The binder, a nanobody, covers a patch of strands and loops on a DUF3788 family protein from Christensenellaceae bacterium, where aromatic side chains lie beside lysines and an arginine. All structures and binding effects described here come from computation, not measurement.

Target sequence: MEKQLTDSAIYPDSSVIKQALGRHYEWYEKFMAGVSEKGLSAEWRYYNDSKSWLCKVVQKKKTVCWLSVWDTGLMLTFYFTEKTIEGINQLNI

Starting nanobody: QVQLVETGGGLVQPGGSLRLSCTASGFDFSLFLMTWYRQAPGKQRELVAVIEDDGDDTNYTDSVRGRFTISRDNTKNMVYLQMNSLKPEDTAVYYCNVMPGDSWGQGTQVTVSS

The predicted pose of the binder on its target:
Amino acid sequence: MEKQLTDSAIYPDSSVIKQALGRHYEWYEKFMAGVSEKGLSAEWRYYNDSKSWLCKVVQKKKTVCWLSVWDTGLMLTFYFTEKTIEGINQLNI
Amino acid sequence: QVQLVETGGGLVQPGGSLRLSCTASGFDFSLFLMTWYRQAPGKQRELVAVIEDDGDDTNYTDSVRGRFTISRDNTKNMVYLQMNSLKPEDTAVYYCNVMPGDSWGQGTQVTVSS
Repeated sequence: MEKQLTDSAIYPDSSVIKQALGRHYEWYEKFMAGVSEKGLSAEWRYYNDSKSWLCKVVQKKKTVCWLSVWDTGLMLTFYFTEKTIEGINQLNI
Repeated sequence: QVQLVETGGGLVQPGGSLRLSCTASGFDFSLFLMTWYRQAPGKQRELVAVIEDDGDDTNYTDSVRGRFTISRDNTKNMVYLQMNSLKPEDTAVYYCNVMPGDSWGQGTQVTVSS
């Protein structure tokens, strides 16, 4: 399992993400459609500790999760409090 | 190289206060959520407090809500935990941590005992 989107100079637009995910790109599209449908916001950021781009998903001002892209698919990273559980449930994942 | 250094722990009587500090370096501090965790002997490490990257939003575990306050100073790459009304059950090693990520410091011991 190898993390993708590791070049800080290459913003992960849809074509970059599709190339990285291949057949798994459909899952990314469904996830992002769900984010938009639920009124959540998403922002790609480069994190220099992991040397990769991750997508930060936010409900209002509270972070719900981060999405990372791997050669085997997508991974979501959460932290759990009562408030973040509400945001996770809204993602219907 | 990511580094996190916790300071400010110590021995305090029940009802007392301590202020913990965490100095961060080696990464773009302003992009990250900062958290405090604690681990008591024989127990799993537990989340205590979270602060969003811009400092405007915070979260706490129920057992510390109203007693502890997390804050950050993005100009100094510092995160703080003000701990008031301390109880013996708050005794633990306290760690700061970055999110997303998996970098930890050595922690600072807090002991609440009469």

Residues are numbered sequentially along each chain, not by an antibody scheme.

The first mutant has glycine in place of Met99, a CDR3 residue that rests against the target's Trp66 and Tyr79. Predicted binding is much weaker than for the starting nanobody, which remains the working design. No reliable binding mode emerges, possibly because glycine leaves the aromatic rings uncovered and loosens the loop.

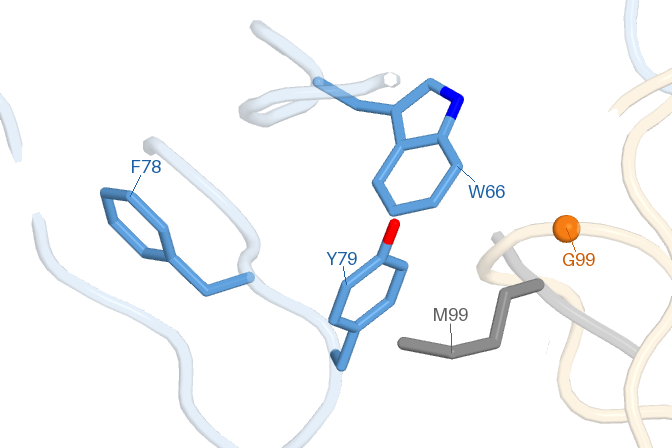
Glycine in place of Met99 near target Trp66, Phe78 and Tyr79, with the old residue gray, the new orange and the target's blue. Dashes in these pictures mark polar contacts in a single prediction; a bond that most other predictions lack is treated as absent in the text.

In CDR2, threonine is tried in place of Asp57, which lies against target Lys62 and forms a salt bridge with it. The change is computed to be favorable and enters the working design. Thr57 touches both Lys61 and Lys62 of the target, suggesting that a small neutral residue reaching Lys61 can outweigh a charge pair here.

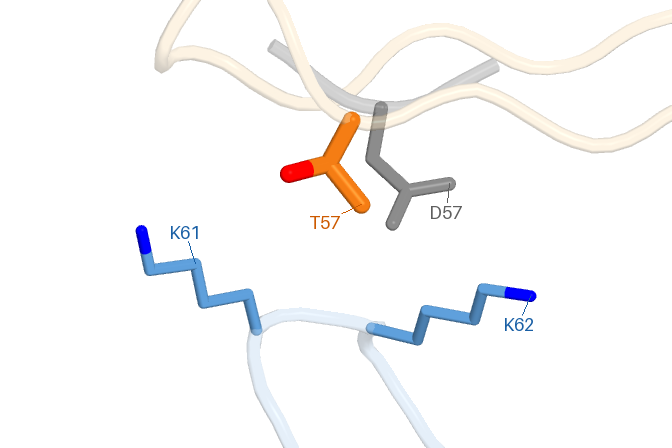
Threonine in place of Asp57, with target Lys61 and Lys62.

Phenylalanine in place of Asp53 alters a CDR2 residue that forms salt bridges with target Arg45 and Lys56. This mutant comes out far behind in the prediction. It cannot be placed with confidence, probably because a neutral ring offers these basic residues no countercharge.

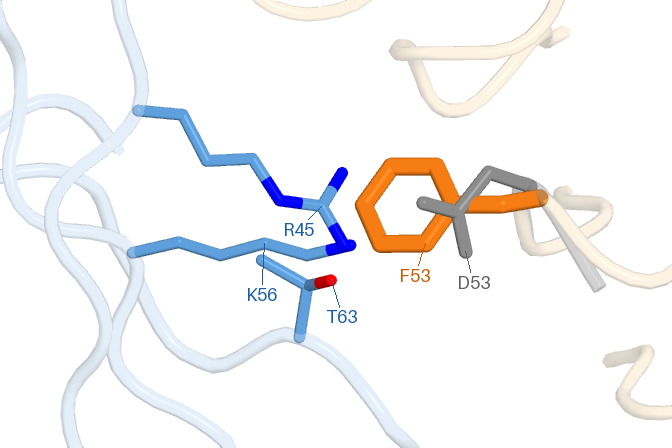
Phenylalanine in place of Asp53, overlaid on the earlier pose with target Arg45, Lys56 and Thr63.

Leu33 of CDR1 touches the target's Thr63, Trp66 and Tyr79. With arginine in its place, predicted binding is weaker. Arg33 keeps only Trp66, while the binder's Val50 loses target Tyr79 and its Thr57 loses target Lys62. A long, charged side chain seems to fit this largely aromatic spot less well than leucine.

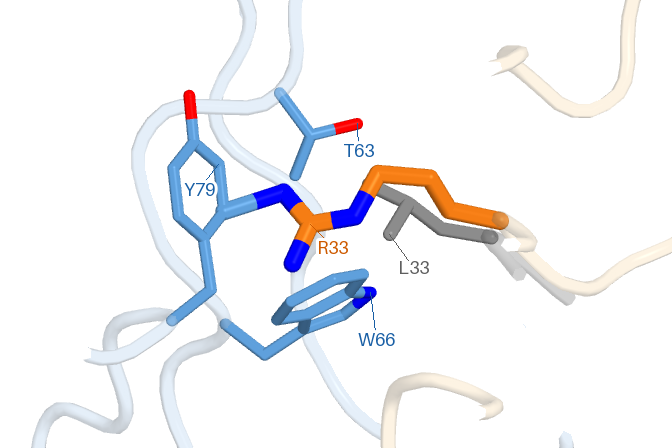
Arginine in place of Leu33, with target Thr63, Trp66 and Tyr79.

Another CDR1 mutant carries isoleucine in place of Leu31, whose backbone hydrogen-bonds to target Arg45. Predicted binding is essentially unchanged, and leucine stays. Ile31 keeps the bond and adds a contact with target Tyr47 that brings no evident benefit.

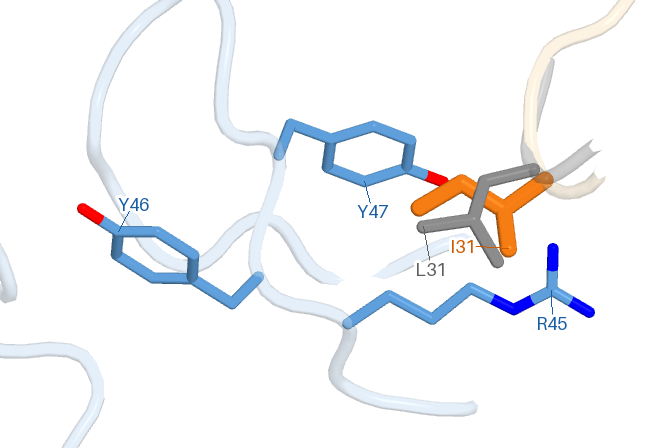
Isoleucine in place of Leu31, with target Arg45, Tyr46 and Tyr47.

Tyrosine goes in place of Glu52 in CDR2. This glutamate forms a salt bridge with target Lys56, lies against Lys62 and Thr63, and hydrogen-bonds to Tyr79 and to both backbone and side chain of Thr63. The change is computed to be strongly unfavorable. The complex becomes uncertain, presumably because a phenol cannot reproduce the carboxylate's network.

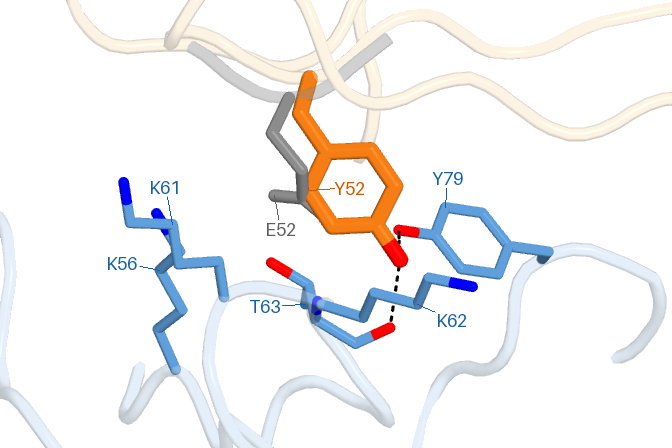
Tyrosine in place of Glu52, with target Lys56, Lys62, Thr63 and Tyr79.

With serine in place of Asp53, the binder's partner for target Arg45 and Lys56, predicted binding is much weaker. No dependable pose is found. Since both small serine and large phenylalanine fare poorly, lost charge is a likelier explanation than bulk.

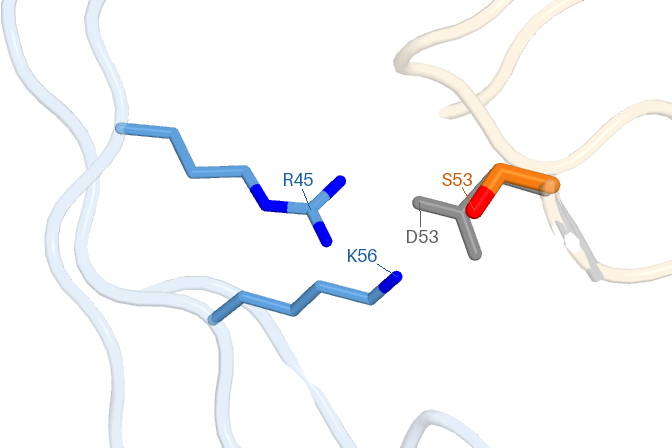
Serine in place of Asp53, overlaid on the earlier pose with target Arg45 and Lys56.

Serine is also tried in place of Pro100, the CDR3 residue nestled against target Tyr47, Leu54 and Trp66. The mutant falls far behind in the prediction. Ser100 makes no lasting contact, and the nanobody shifts. Its Leu31 gives up the bond to target Arg45 and meets target Asn48, and its Asn59 reaches target Tyr79, while its Phe32 and Leu33 lose target Tyr47 and Thr63, respectively. The proline ring may therefore help seat the whole binder.

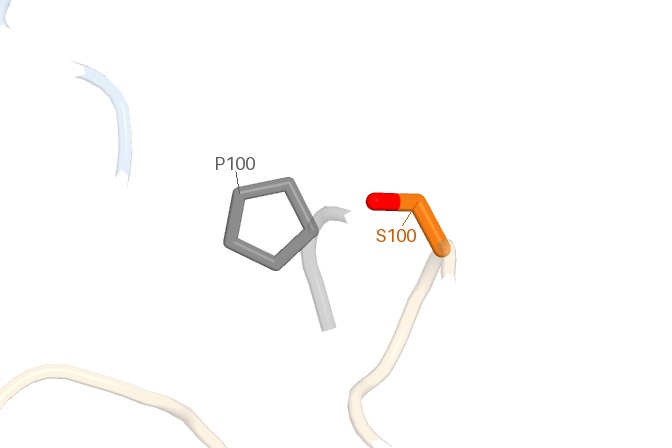
Serine in place of Pro100, with the old binder overlaid on the new pose and no target residue near enough to draw.

Asparagine in place of Asp102 alters a CDR3 residue that has no consistent contact with the target. Predicted binding is much stronger, and the change joins Thr57 in the working design. Asn102 has no consistent partner either, and the binder's Leu33 loses target Thr63, so the contacts do not explain the gain. Removing the charge may ease repulsion from the target's nearby Glu82.

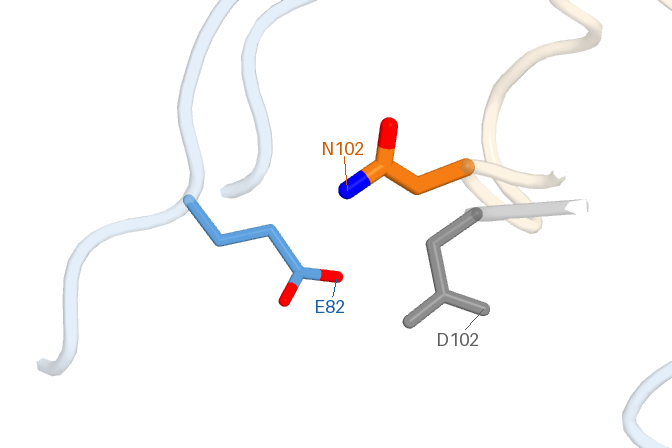
Asparagine in place of Asp102, with target Glu82.

On this background, methionine is put in place of Glu52, which engages target Lys56, Lys62 and Thr63. The change is computed to be highly unfavorable. The binder's position is left unresolved. Methionine has similar reach but no carboxylate, which suggests that filling the space is not enough.

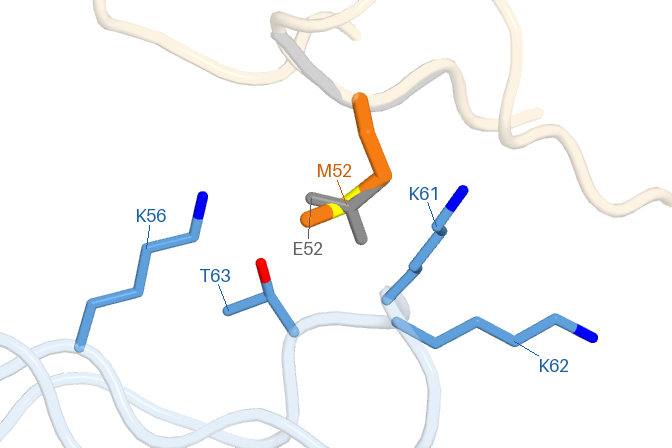
Methionine in place of Glu52, overlaid on the earlier pose with target Lys56, Lys61, Lys62 and Thr63.

Arginine in place of the same Glu52 reverses the charge facing target Lys56, Lys62 and Thr63. Predicted binding is far weaker, again without a trustworthy pose. Repulsion from the lysines may contribute, but what arginine shares with tyrosine and methionine is the absence of the acidic group.

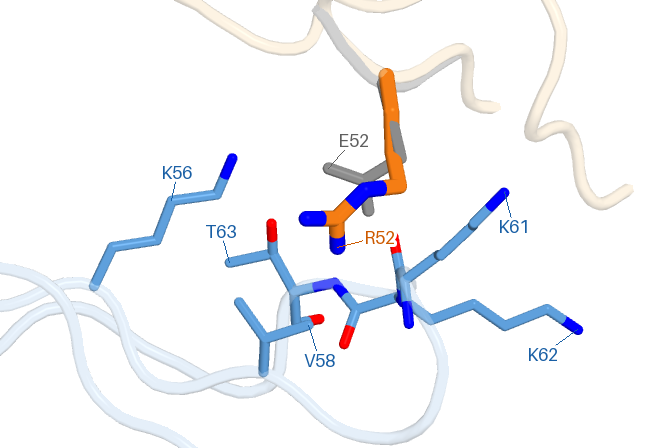
Arginine in place of Glu52, overlaid on the earlier pose with target Lys56, Lys61, Lys62 and Thr63.

Valine in place of Pro100 presents a different nonpolar group to the proline's target partners, Tyr47, Leu54 and Trp66. The prediction puts this mutant far behind. It yields no convincing complex, implying that hydrophobic character cannot stand in for proline's shape or backbone constraint.

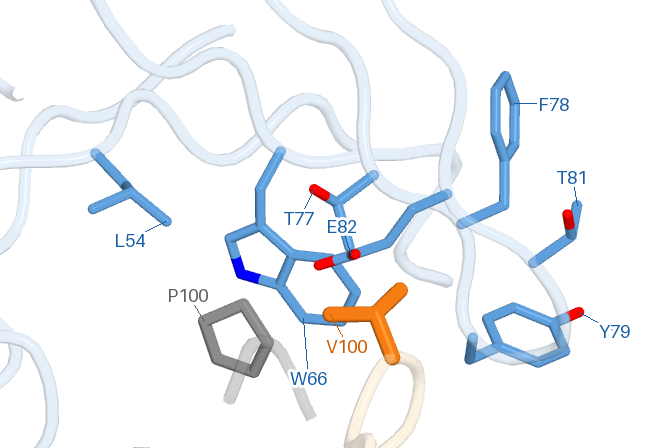
Valine in place of Pro100, overlaid on the earlier pose with target Leu54, Trp66 and Tyr79.

Glutamate in place of Asp53 lengthens the acid that pairs with target Arg45 and Lys56. The change is computed to be unfavorable, though less so than phenylalanine or serine. Both salt bridges persist, but the binder's Leu31 loses its backbone bond to Arg45 and its Thr57 loses target Lys62. The extra methylene probably nudges neighboring residues out of position.

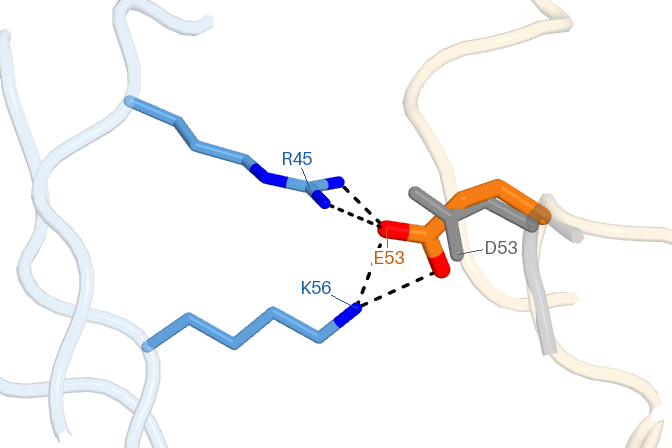
Glutamate in place of Asp53, with target Arg45 and Lys56.

A mutant with methionine in place of Leu31, whose backbone bonds to target Arg45, comes out about level in the prediction and is not carried forward. Met31 retains the hydrogen bond and also leans on Arg45. As with isoleucine, the exact nonpolar side chain appears to matter little.

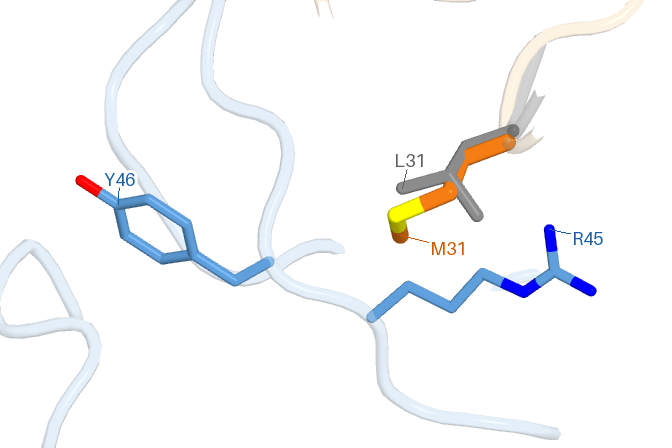
Methionine in place of Leu31, with target Arg45 and Tyr46.

Alanine in place of Pro100 puts a methyl group where the ring meets target Tyr47, Leu54 and Trp66. Predicted binding is much weaker, and no clear pose results. Together with serine and valine, this points to a need for the ring itself.

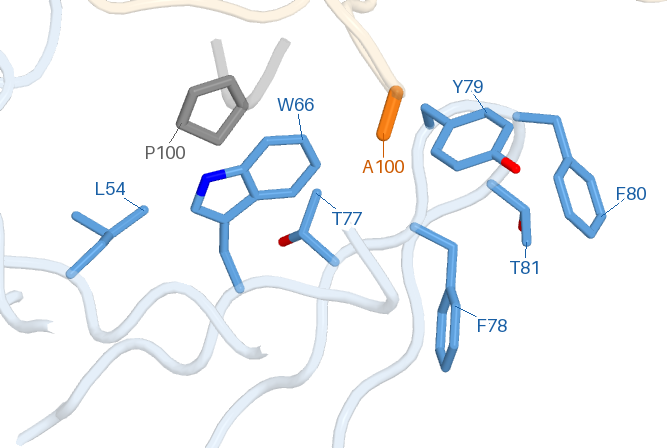
Alanine in place of Pro100, overlaid on the earlier pose with target Leu54, Trp66 and Tyr79.

Serine in place of Thr57 removes a methyl group from the residue touching target Lys61 and Lys62. Predicted binding is about the same, so threonine remains. Ser57 exchanges those contacts for a hydrogen bond to the Lys61 backbone, apparently an even trade.

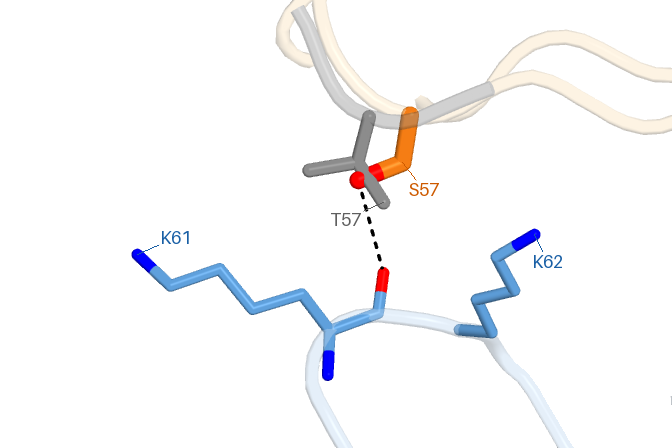
Serine in place of Thr57, with target Lys61 and Lys62.

Phenylalanine goes in place of Met99, which lies on target Trp66 and Tyr79. The mutant comes out behind in the prediction. Phe99 keeps both partners and adds target Phe78, but the binder's Glu52 loses its salt bridge to target Lys56. The rigid ring may fit only at the expense of that pairing.

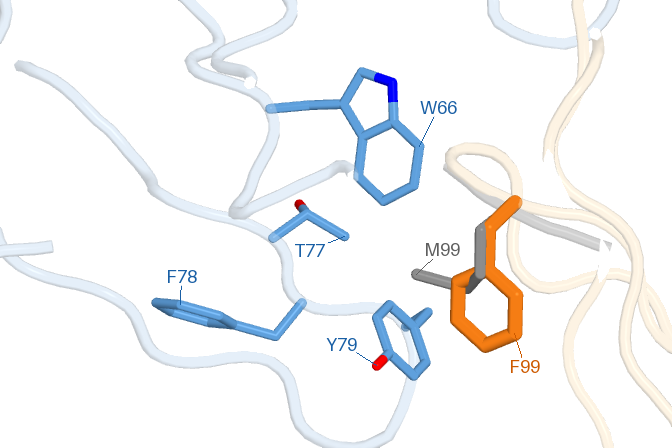
Phenylalanine in place of Met99, with target Trp66, Thr77, Phe78 and Tyr79.

The best design overall has threonine in place of Asp57 and asparagine in place of Asp102, and its predicted binding is much stronger than at the start. In its confidently modelled interface, framework Tyr37 also touches target Phe80 and hydrogen-bonds to the backbones of target Tyr79 and Phe80.

Final nanobody: QVQLVETGGGLVQPGGSLRLSCTASGFDFSLFLMTWYRQAPGKQRELVAVIEDDGDTTNYTDSVRGRFTISRDNTKNMVYLQMNSLKPEDTAVYYCNVMPGNSWGQGTQVTVSS

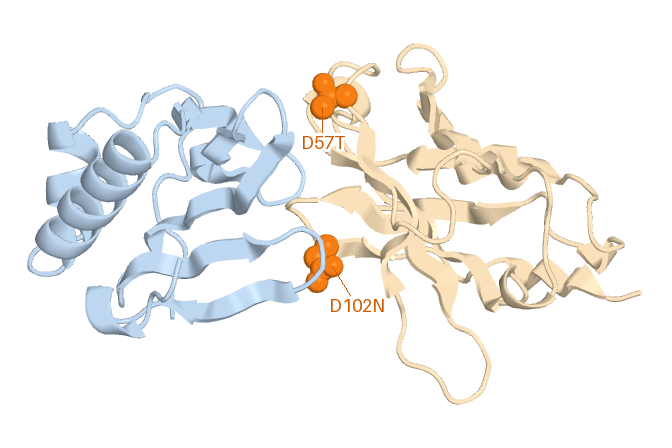
The final complex, with the target pale blue, the binder pale orange and the changed side chains, Thr57 and Asn102, as orange spheres.

The predictions favor a binder that meets this target's basic residues with well-placed acids: Glu52 for target Lys56 and Thr63, and the shorter Asp53 for target Arg45 and Lys56. Over the aromatic surface around target Trp66, they favor the binder's Leu33, flexible Met99 and the ring of Pro100. Binder position 57 suits a small hydroxyl residue, position 102 prefers asparagine to aspartate, and position 31 accepts leucine, isoleucine or methionine. The predictions disfavor removing either acid at 52 or 53, replacing the proline, putting arginine at 33, and placing glycine or phenylalanine at 99.